# Edits to a minibinder against NADH-quinone oxidoreductase subunit C

The target was NADH-quinone oxidoreductase subunit C from an unclassified Cenarchaeum.

Target sequence: MDPLIPTTQPFLEKFPDVTIISDDADRPAILVPKEQILDAAIFAKEMGFDHAESVSGVDYPDENEIEVVYHLGSYTNDAMAKCVLALATRAPREDAPRPGQDSTRLPTLREVFYSVEFHEREIFEMLGVYFEGHPDNRRLLLPEDWADLPPMRKDFAIKGR

Starting binder sequence: MNLEILVRYLRRIYRRRRSGSPRYIERHINILEYLLERGGLDEEQKRIIRRAIRILKRELRRR

Structure prediction before any mutation:
Amino acid sequence: MDPLIPTTQPFLEKFPDVTIISDDADRPAILVPKEQILDAAIFAKEMGFDHAESVSGVDYPDENEIEVVYHLGSYTNDAMAKCVLALATRAPREDAPRPGQDSTRLPTLREVFYSVEFHEREIFEMLGVYFEGHPDNRRLLLPEDWADLPPMRKDFAIKGR
Amino acid sequence: MNLEILVRYLRRIYRRRRSGSPRYIERHINILEYLLERGGLDEEQKRIIRRAIRILKRELRRR
């Protein structure tokens, strides 16, 4: 990667709908539409951002959205060793989803970055963002004593162990 | 930002602050700085993060 070119510029070239949040050399940040977040994550990995250090969530109540931010680093490129790319996307908030209405759903990035599985469970549990394709969205959401609600029985509903 | 998520994250980096490389420490300082600016934090959460940053910077200087 050319150190004179901002980390964000290749993202703009490949994904024209991204928004640049920051061009800082150590803290680059982009906002990507949710329909492109998986492809953007794959591209970030190809650029050398090979692991997720953390995932954070931000509530934007004026816009009725939740923003999820993947903080990506590199184990393998010394020139990027302290750089953290903030790869952000947004999902609309839904308290009662309706047919044809967008929902608080994002694709999981676990197949791109193995470490995000735990972090995505935390975001789901605390902020209500459902990660499609995640193997176990229920392990961290509820303590076991909350998982089996009357009039429903869910005491053995974990799949894909 | 949800306080429980923040506390879990800070505990993880605190446990690894001495065994982590200088680059690990620098990356987490950068994440914490991002959160100060764009994490949707209240003032108590910002105070906690500023303290965490000071602790990590001190650890980095010891090396």

All structures and binding effects here are model predictions, and experiments might show otherwise.

1. The first mutant combined R12Y and Y34R. Binder R12, in helix 1, grazed target E53, S54 and H119, while Y34, in helix 2, lay against target V69, H71 and A86. With R12Y/Y34R in place, the binder was predicted to bind far worse, and the starting design remained the parent. No reliable pose emerged. Arginine may suit that largely nonpolar strand surface poorly, although neither edit was tested alone.

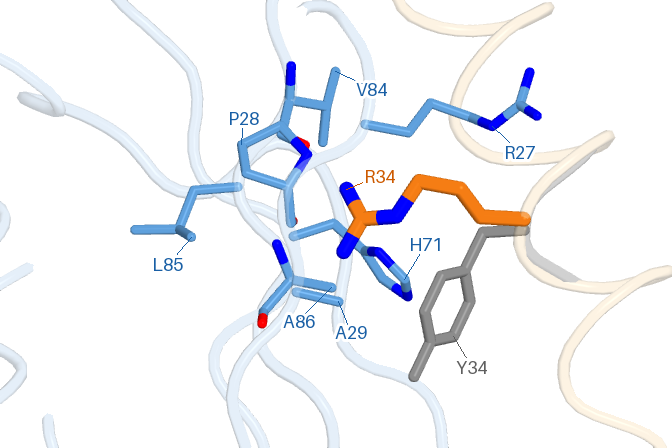
Y34R overlaid on the parent's pose near target A29, H71 and A86, with the old side chain gray, the new one orange and target residues blue. Here and below, any dashes link polar atoms that lie close in one sampled model; the text counts only contacts that most of the models share.

2. R12E/E26H changed the same lightly engaged arginine and a helix 2 glutamate that touched target K82. Given these edits, the binder was expected to bind about as well as the parent, which was retained. H26 still touched K82, and E12 made no persistent contact. Neither original charge seemed essential in this background.

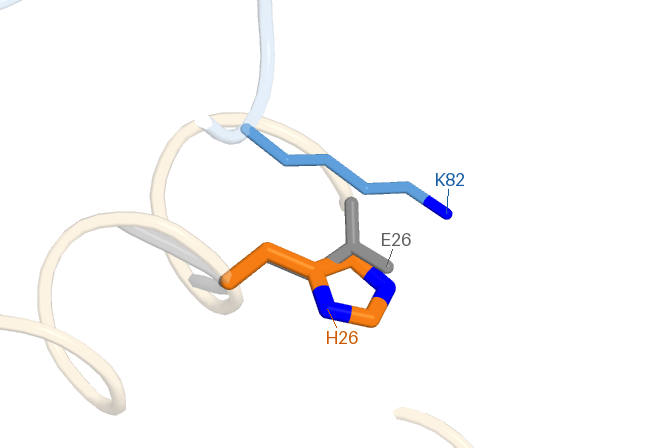
E26H beside target K82.

3. R12S was paired with I31Y, at a helix 2 position nestled against target E53, H71 and V84. Introducing the pair sharply decreased predicted affinity, and it was dropped. The mutant could not be placed with confidence. Since position 12 had just tolerated glutamate, a poor fit of the bulky tyrosine was the likelier cause.

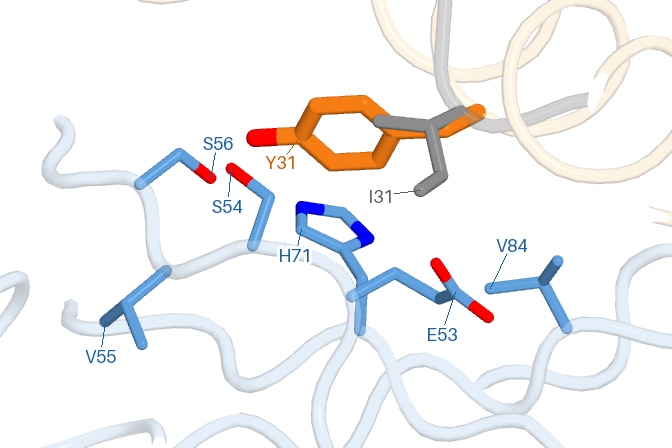
I31Y overlaid on the parent's pose among target E53, H71 and V84.

4. N2Q lengthened an amide side chain in the binder's N-terminal loop, where N2 rested on target M126. The edit improved modelled binding, and this mutant became the parent. Q2 had no steady contact with the target, so the contacts did not explain the gain.

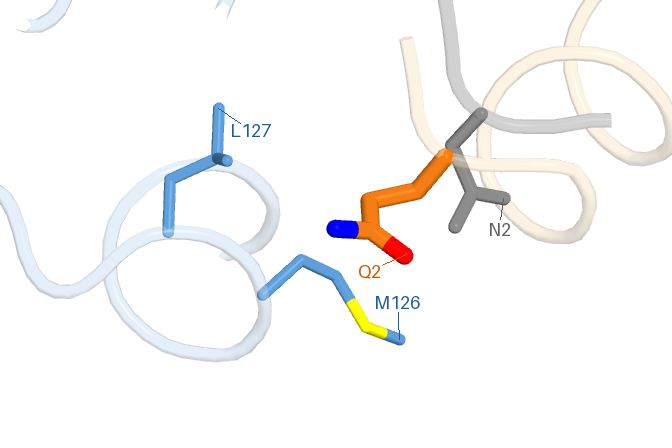
N2Q near target M126 and L127.

5. R38H replaced a helix 2 arginine that touched target I21, formed a salt bridge with target E67 and lay near the like charge of target R90. With histidine in place, the binder was predicted to bind worse, and the parent stood. H38 kept the I21 contact but neither charge interaction. Elsewhere, binder M1 and Q2 gained contacts with target S56 and L127, while binder R27 and N30 lost those with target Y75 and V84. In this background, losing the salt bridge may have outweighed relief of the repulsion.

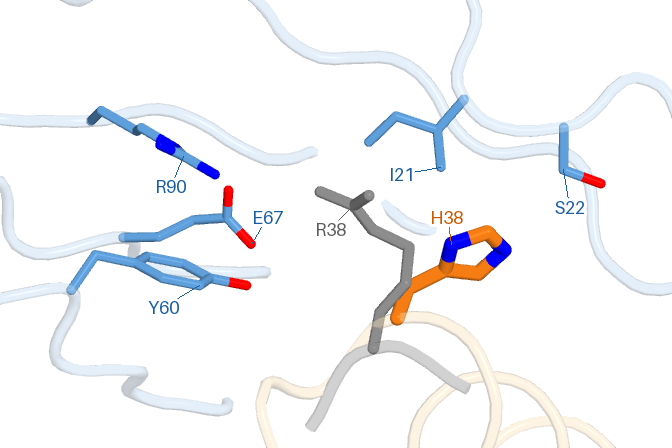
R38H with target I21, E67 and R90.

6. M1W/Q2A/E26D/Y34F altered two N-terminal residues without steady contacts, the glutamate on target K82 and the tyrosine on target V69, H71 and A86. Given these edits, the binder was expected to bind far worse, and they were discarded. No dependable pose was found. Removing the tyrosine hydroxyl or the recently gained glutamine might have mattered, but the effects could not be separated.

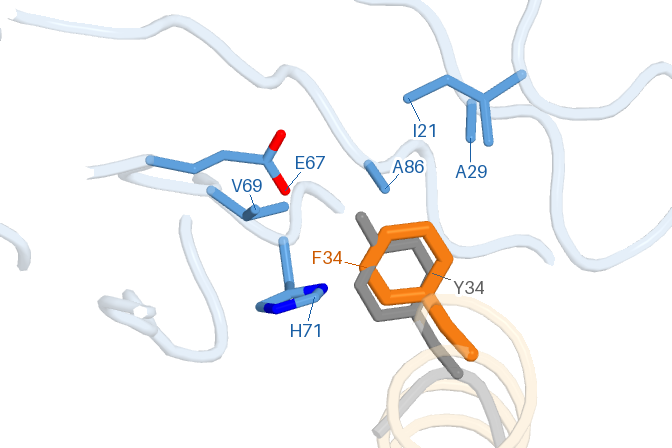
Y34F near target V69, H71 and A86.

7. L35N/R38H/L41V/R62K came next. Binder L35, in helix 2, brushed target S56 and H71, and R38 lay by target I21, E67 and R90, while L41 in a loop and R62 in helix 3 had no lasting target contact. Introducing the set increased predicted affinity, and it was carried forward. N35 remained marginal, H38 kept only I21, and V41 and K62 stayed out of contact. Binder Q2 gained a backbone-to-backbone hydrogen bond with target G57 and a contact with L127. Binder R23 formed a salt bridge with target D78, while N30 lost contact with target V84. Because R38H alone had been unfavorable, the gain presumably depended on its companions, perhaps through a small shift in how the binder sat.

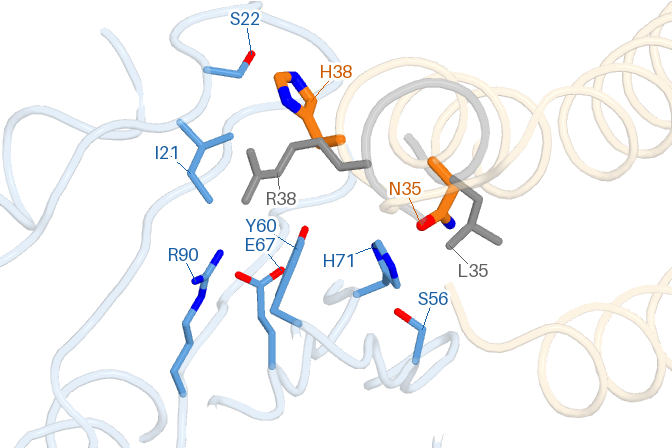
R38H and L35N with target I21, S56, E67, H71 and R90.

8. N30E/H38M changed two helix 2 residues. N30 hydrogen-bonded to target R27 and the backbone of target K82, and H38 touched target I21. The pair greatly worsened modelled binding and was not kept. The mutant had no trustworthy pose. Glutamate cannot donate a hydrogen bond as asparagine can, and its charge might be unwelcome near target D26, though H38M could also have contributed.

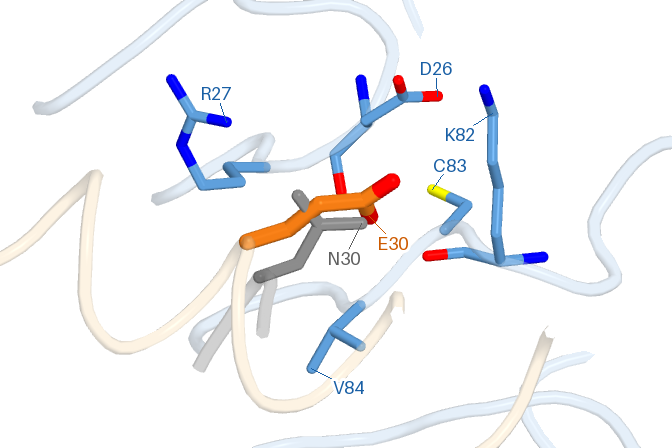
N30E overlaid on the parent's pose near target D26, R27 and K82.

9. H28Q/I55M replaced a helix 2 histidine hydrogen-bonded to target E53 and a helix 3 isoleucine with no regular target contact. With both in place, the binder was predicted to bind better, making this the new parent. Q28 preserved the hydrogen bond and also packed against E53, while M55 remained out of contact. Binder Q2 and I5 gained contacts with target M126 and I123, and the bridge from binder R23 to target D78 disappeared. A flexible, neutral donor may fit E53 well, but I55M could have helped indirectly.

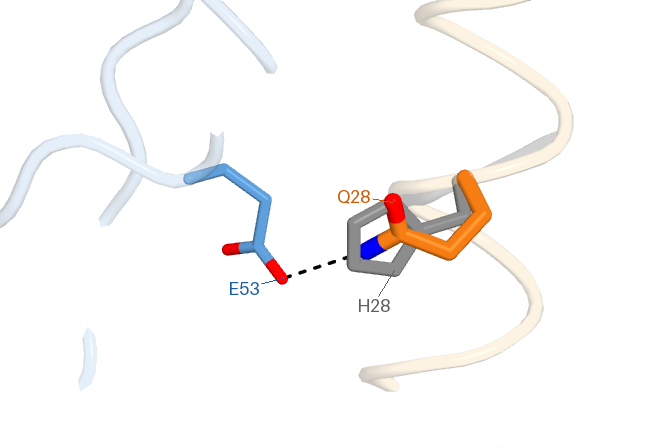
H28Q beside target E53.

10. R12H/I31F revisited binder R12, which now formed a salt bridge with target E122, and I31, still against target E53, H71 and V84. Given this pair, the binder was expected to bind far worse, and the parent was kept. Its placement was uncertain. As with tyrosine, an aromatic ring at position 31 may have been too large, and the loss of arginine's charge could have added to the cost.

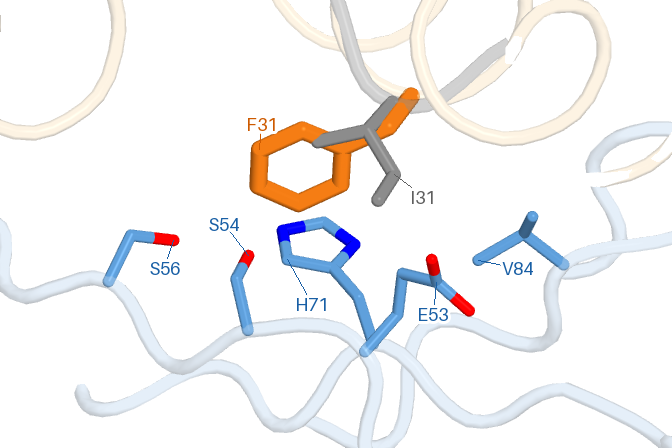
I31F overlaid on the parent's pose among target E53, H71 and V84.

11. R23K/Q28E altered the helix 2 residues that touched target A81 and hydrogen-bonded to target E53, respectively. Introducing them markedly decreased predicted affinity, and neither was retained. K23 kept A81 and formed a salt bridge with target D78, but E28 lost the hydrogen bond and set a negative charge against E53. Binder Q2 lost its contacts with target G57 and M126, and I5 exchanged target I123 for L127. Repulsion at E53 probably outweighed the new bridge.

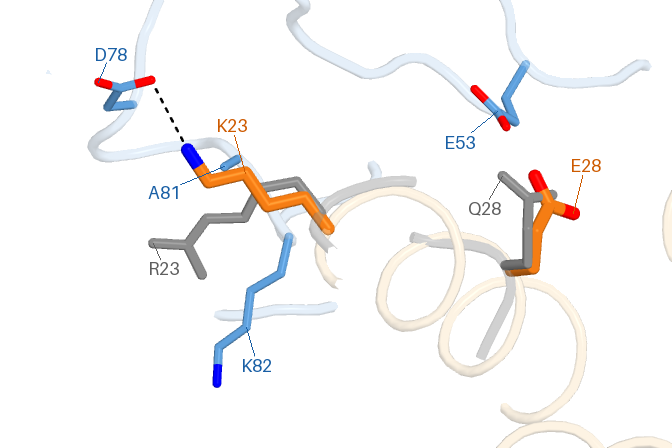
R23K and Q28E with target E53, D78 and A81.

12. R8E/R12A/R27M/I31V changed both helix 1 arginines paired with target E122, along with I31 and binder R27. The latter formed a salt bridge with target E53, hydrogen-bonded to the A81 backbone and lay against K82 and V84. The combination severely worsened modelled binding and was set aside. No credible pose remained. Stripping positive charge from around both target glutamates was a plausible cause, and the smaller valine may also have loosened packing.

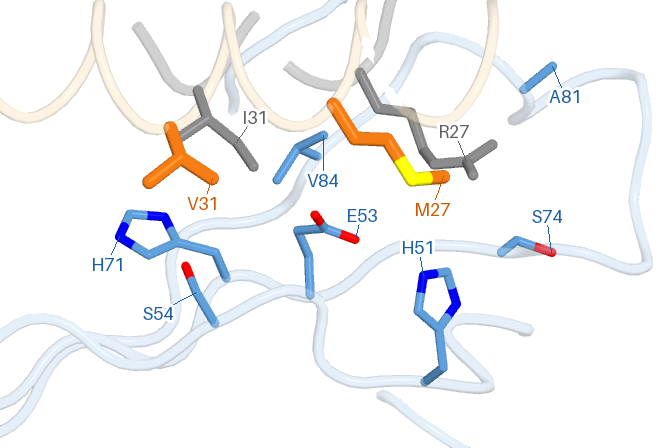
R27M and I31V among target E53, H71, A81 and V84.

13. E4A/R23Y replaced a helix 1 glutamate resting on target M126 and the arginine on target A81. With these edits in place, the binder was predicted to bind worse, so the parent stayed. A4 still touched M126, and Y23 reached both A81 and K82. However, binder I5 lost target I123, and R12 lost its bridge to target E122, suggesting that helix 1 was less well seated.

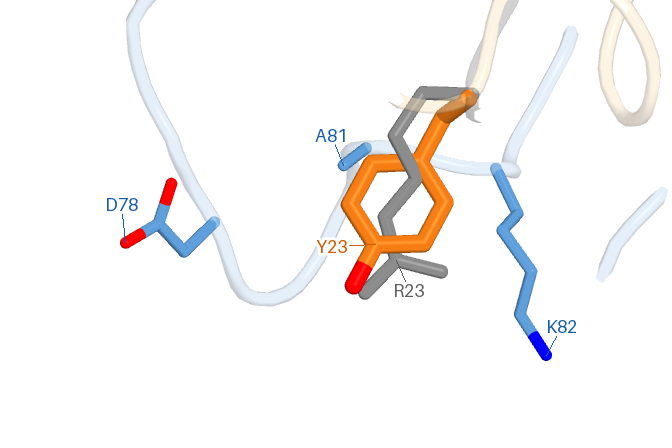
R23Y near target D78, A81 and K82.

14. Y9P/E26I/R27N/Q28E changed the helix 1 tyrosine on target S54, the glutamate on target K82 and the two residues bonded to target E53. Given this set, the binder was expected to bind far worse, and it was not adopted. The complex could not be modelled confidently. Proline may have disrupted helix 1, while R27N/Q28E removed a complementary charge near E53 and added a repelling one.

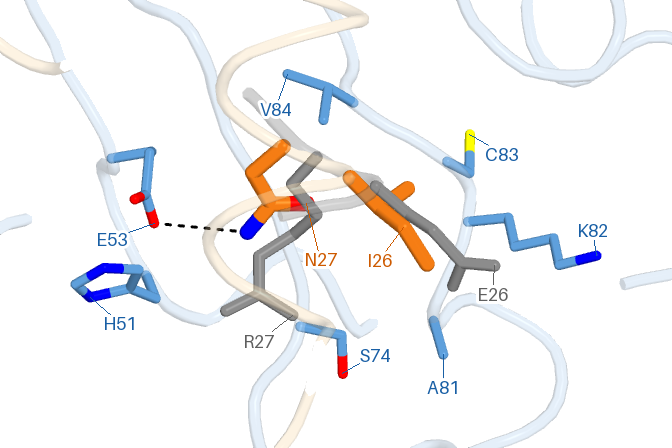
R27N and E26I near target E53, A81, K82 and V84.

15. I5L altered a helix 1 residue packed against target I123 and M126. Introducing leucine left predicted affinity essentially unchanged, and the parent was retained. L5 kept M126 and touched target G57 and E122 in place of I123. The site appeared to accept either branched hydrophobic side chain.

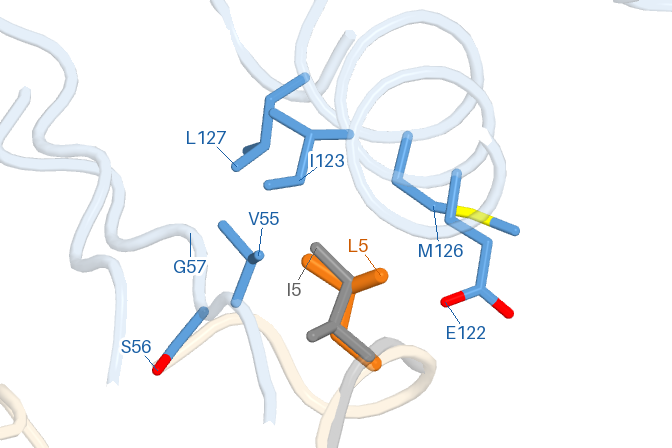
I5L among target G57, E122, I123 and M126.

16. E37D shortened a helix 2 glutamate that had no stable target contact. The edit left modelled binding about the same and was not carried forward. D37 likewise made no steady contact, as might be expected for a conservative change outside the interface.

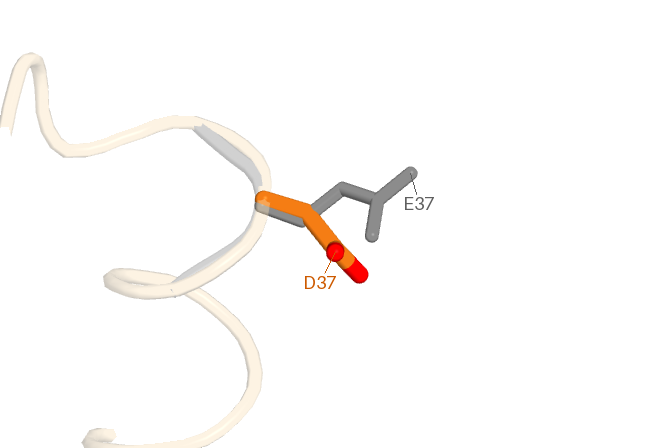
E37D, with no target residue close enough to be drawn.

The best design was mutant 9, which carried N2Q/H28Q/L35N/R38H/L41V/I55M/R62K relative to the start. It had a confidently modelled interface and was predicted to bind far better than the starting binder.

Final binder sequence: MQLEILVRYLRRIYRRRRSGSPRYIERQINILEYNLEHGGVDEEQKRIIRRAIRMLKRELRKR

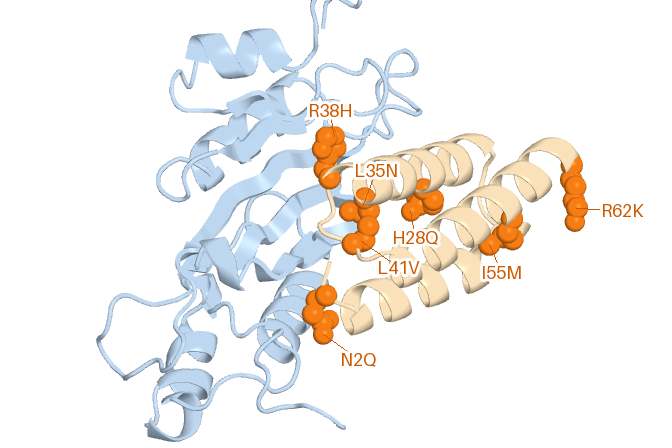
The final complex, with the target pale blue, the binder pale orange and side chains that differ from the start shown as orange spheres.

Overall, the predictions favored a binder that met the target's acidic residues with positive charges or hydrogen-bond donors, although most evidence came from combined edits. In helix 2, this meant R27 and a neutral donor such as Q28 against target E53. The same helix supplied the amide of N30 for target R27 and the K82 backbone, a medium-sized aliphatic I31 against target H71 and V84, and the Y34 ring over target A29, V69, H71 and A86. In helix 1, the favored arrangement placed R8 and R12 by target E122, Y9 on target S54, and isoleucine or leucine at position 5 against target M126. Glutamine was preferred to asparagine at position 2, beside target G57, M126 and L127, while binder positions 26 and 37 showed some tolerance. The predictions disfavored mutants with an acid at binder position 28 or 30, an aromatic ring at 31, a replacement for R27 or Y34, or proline within helix 1.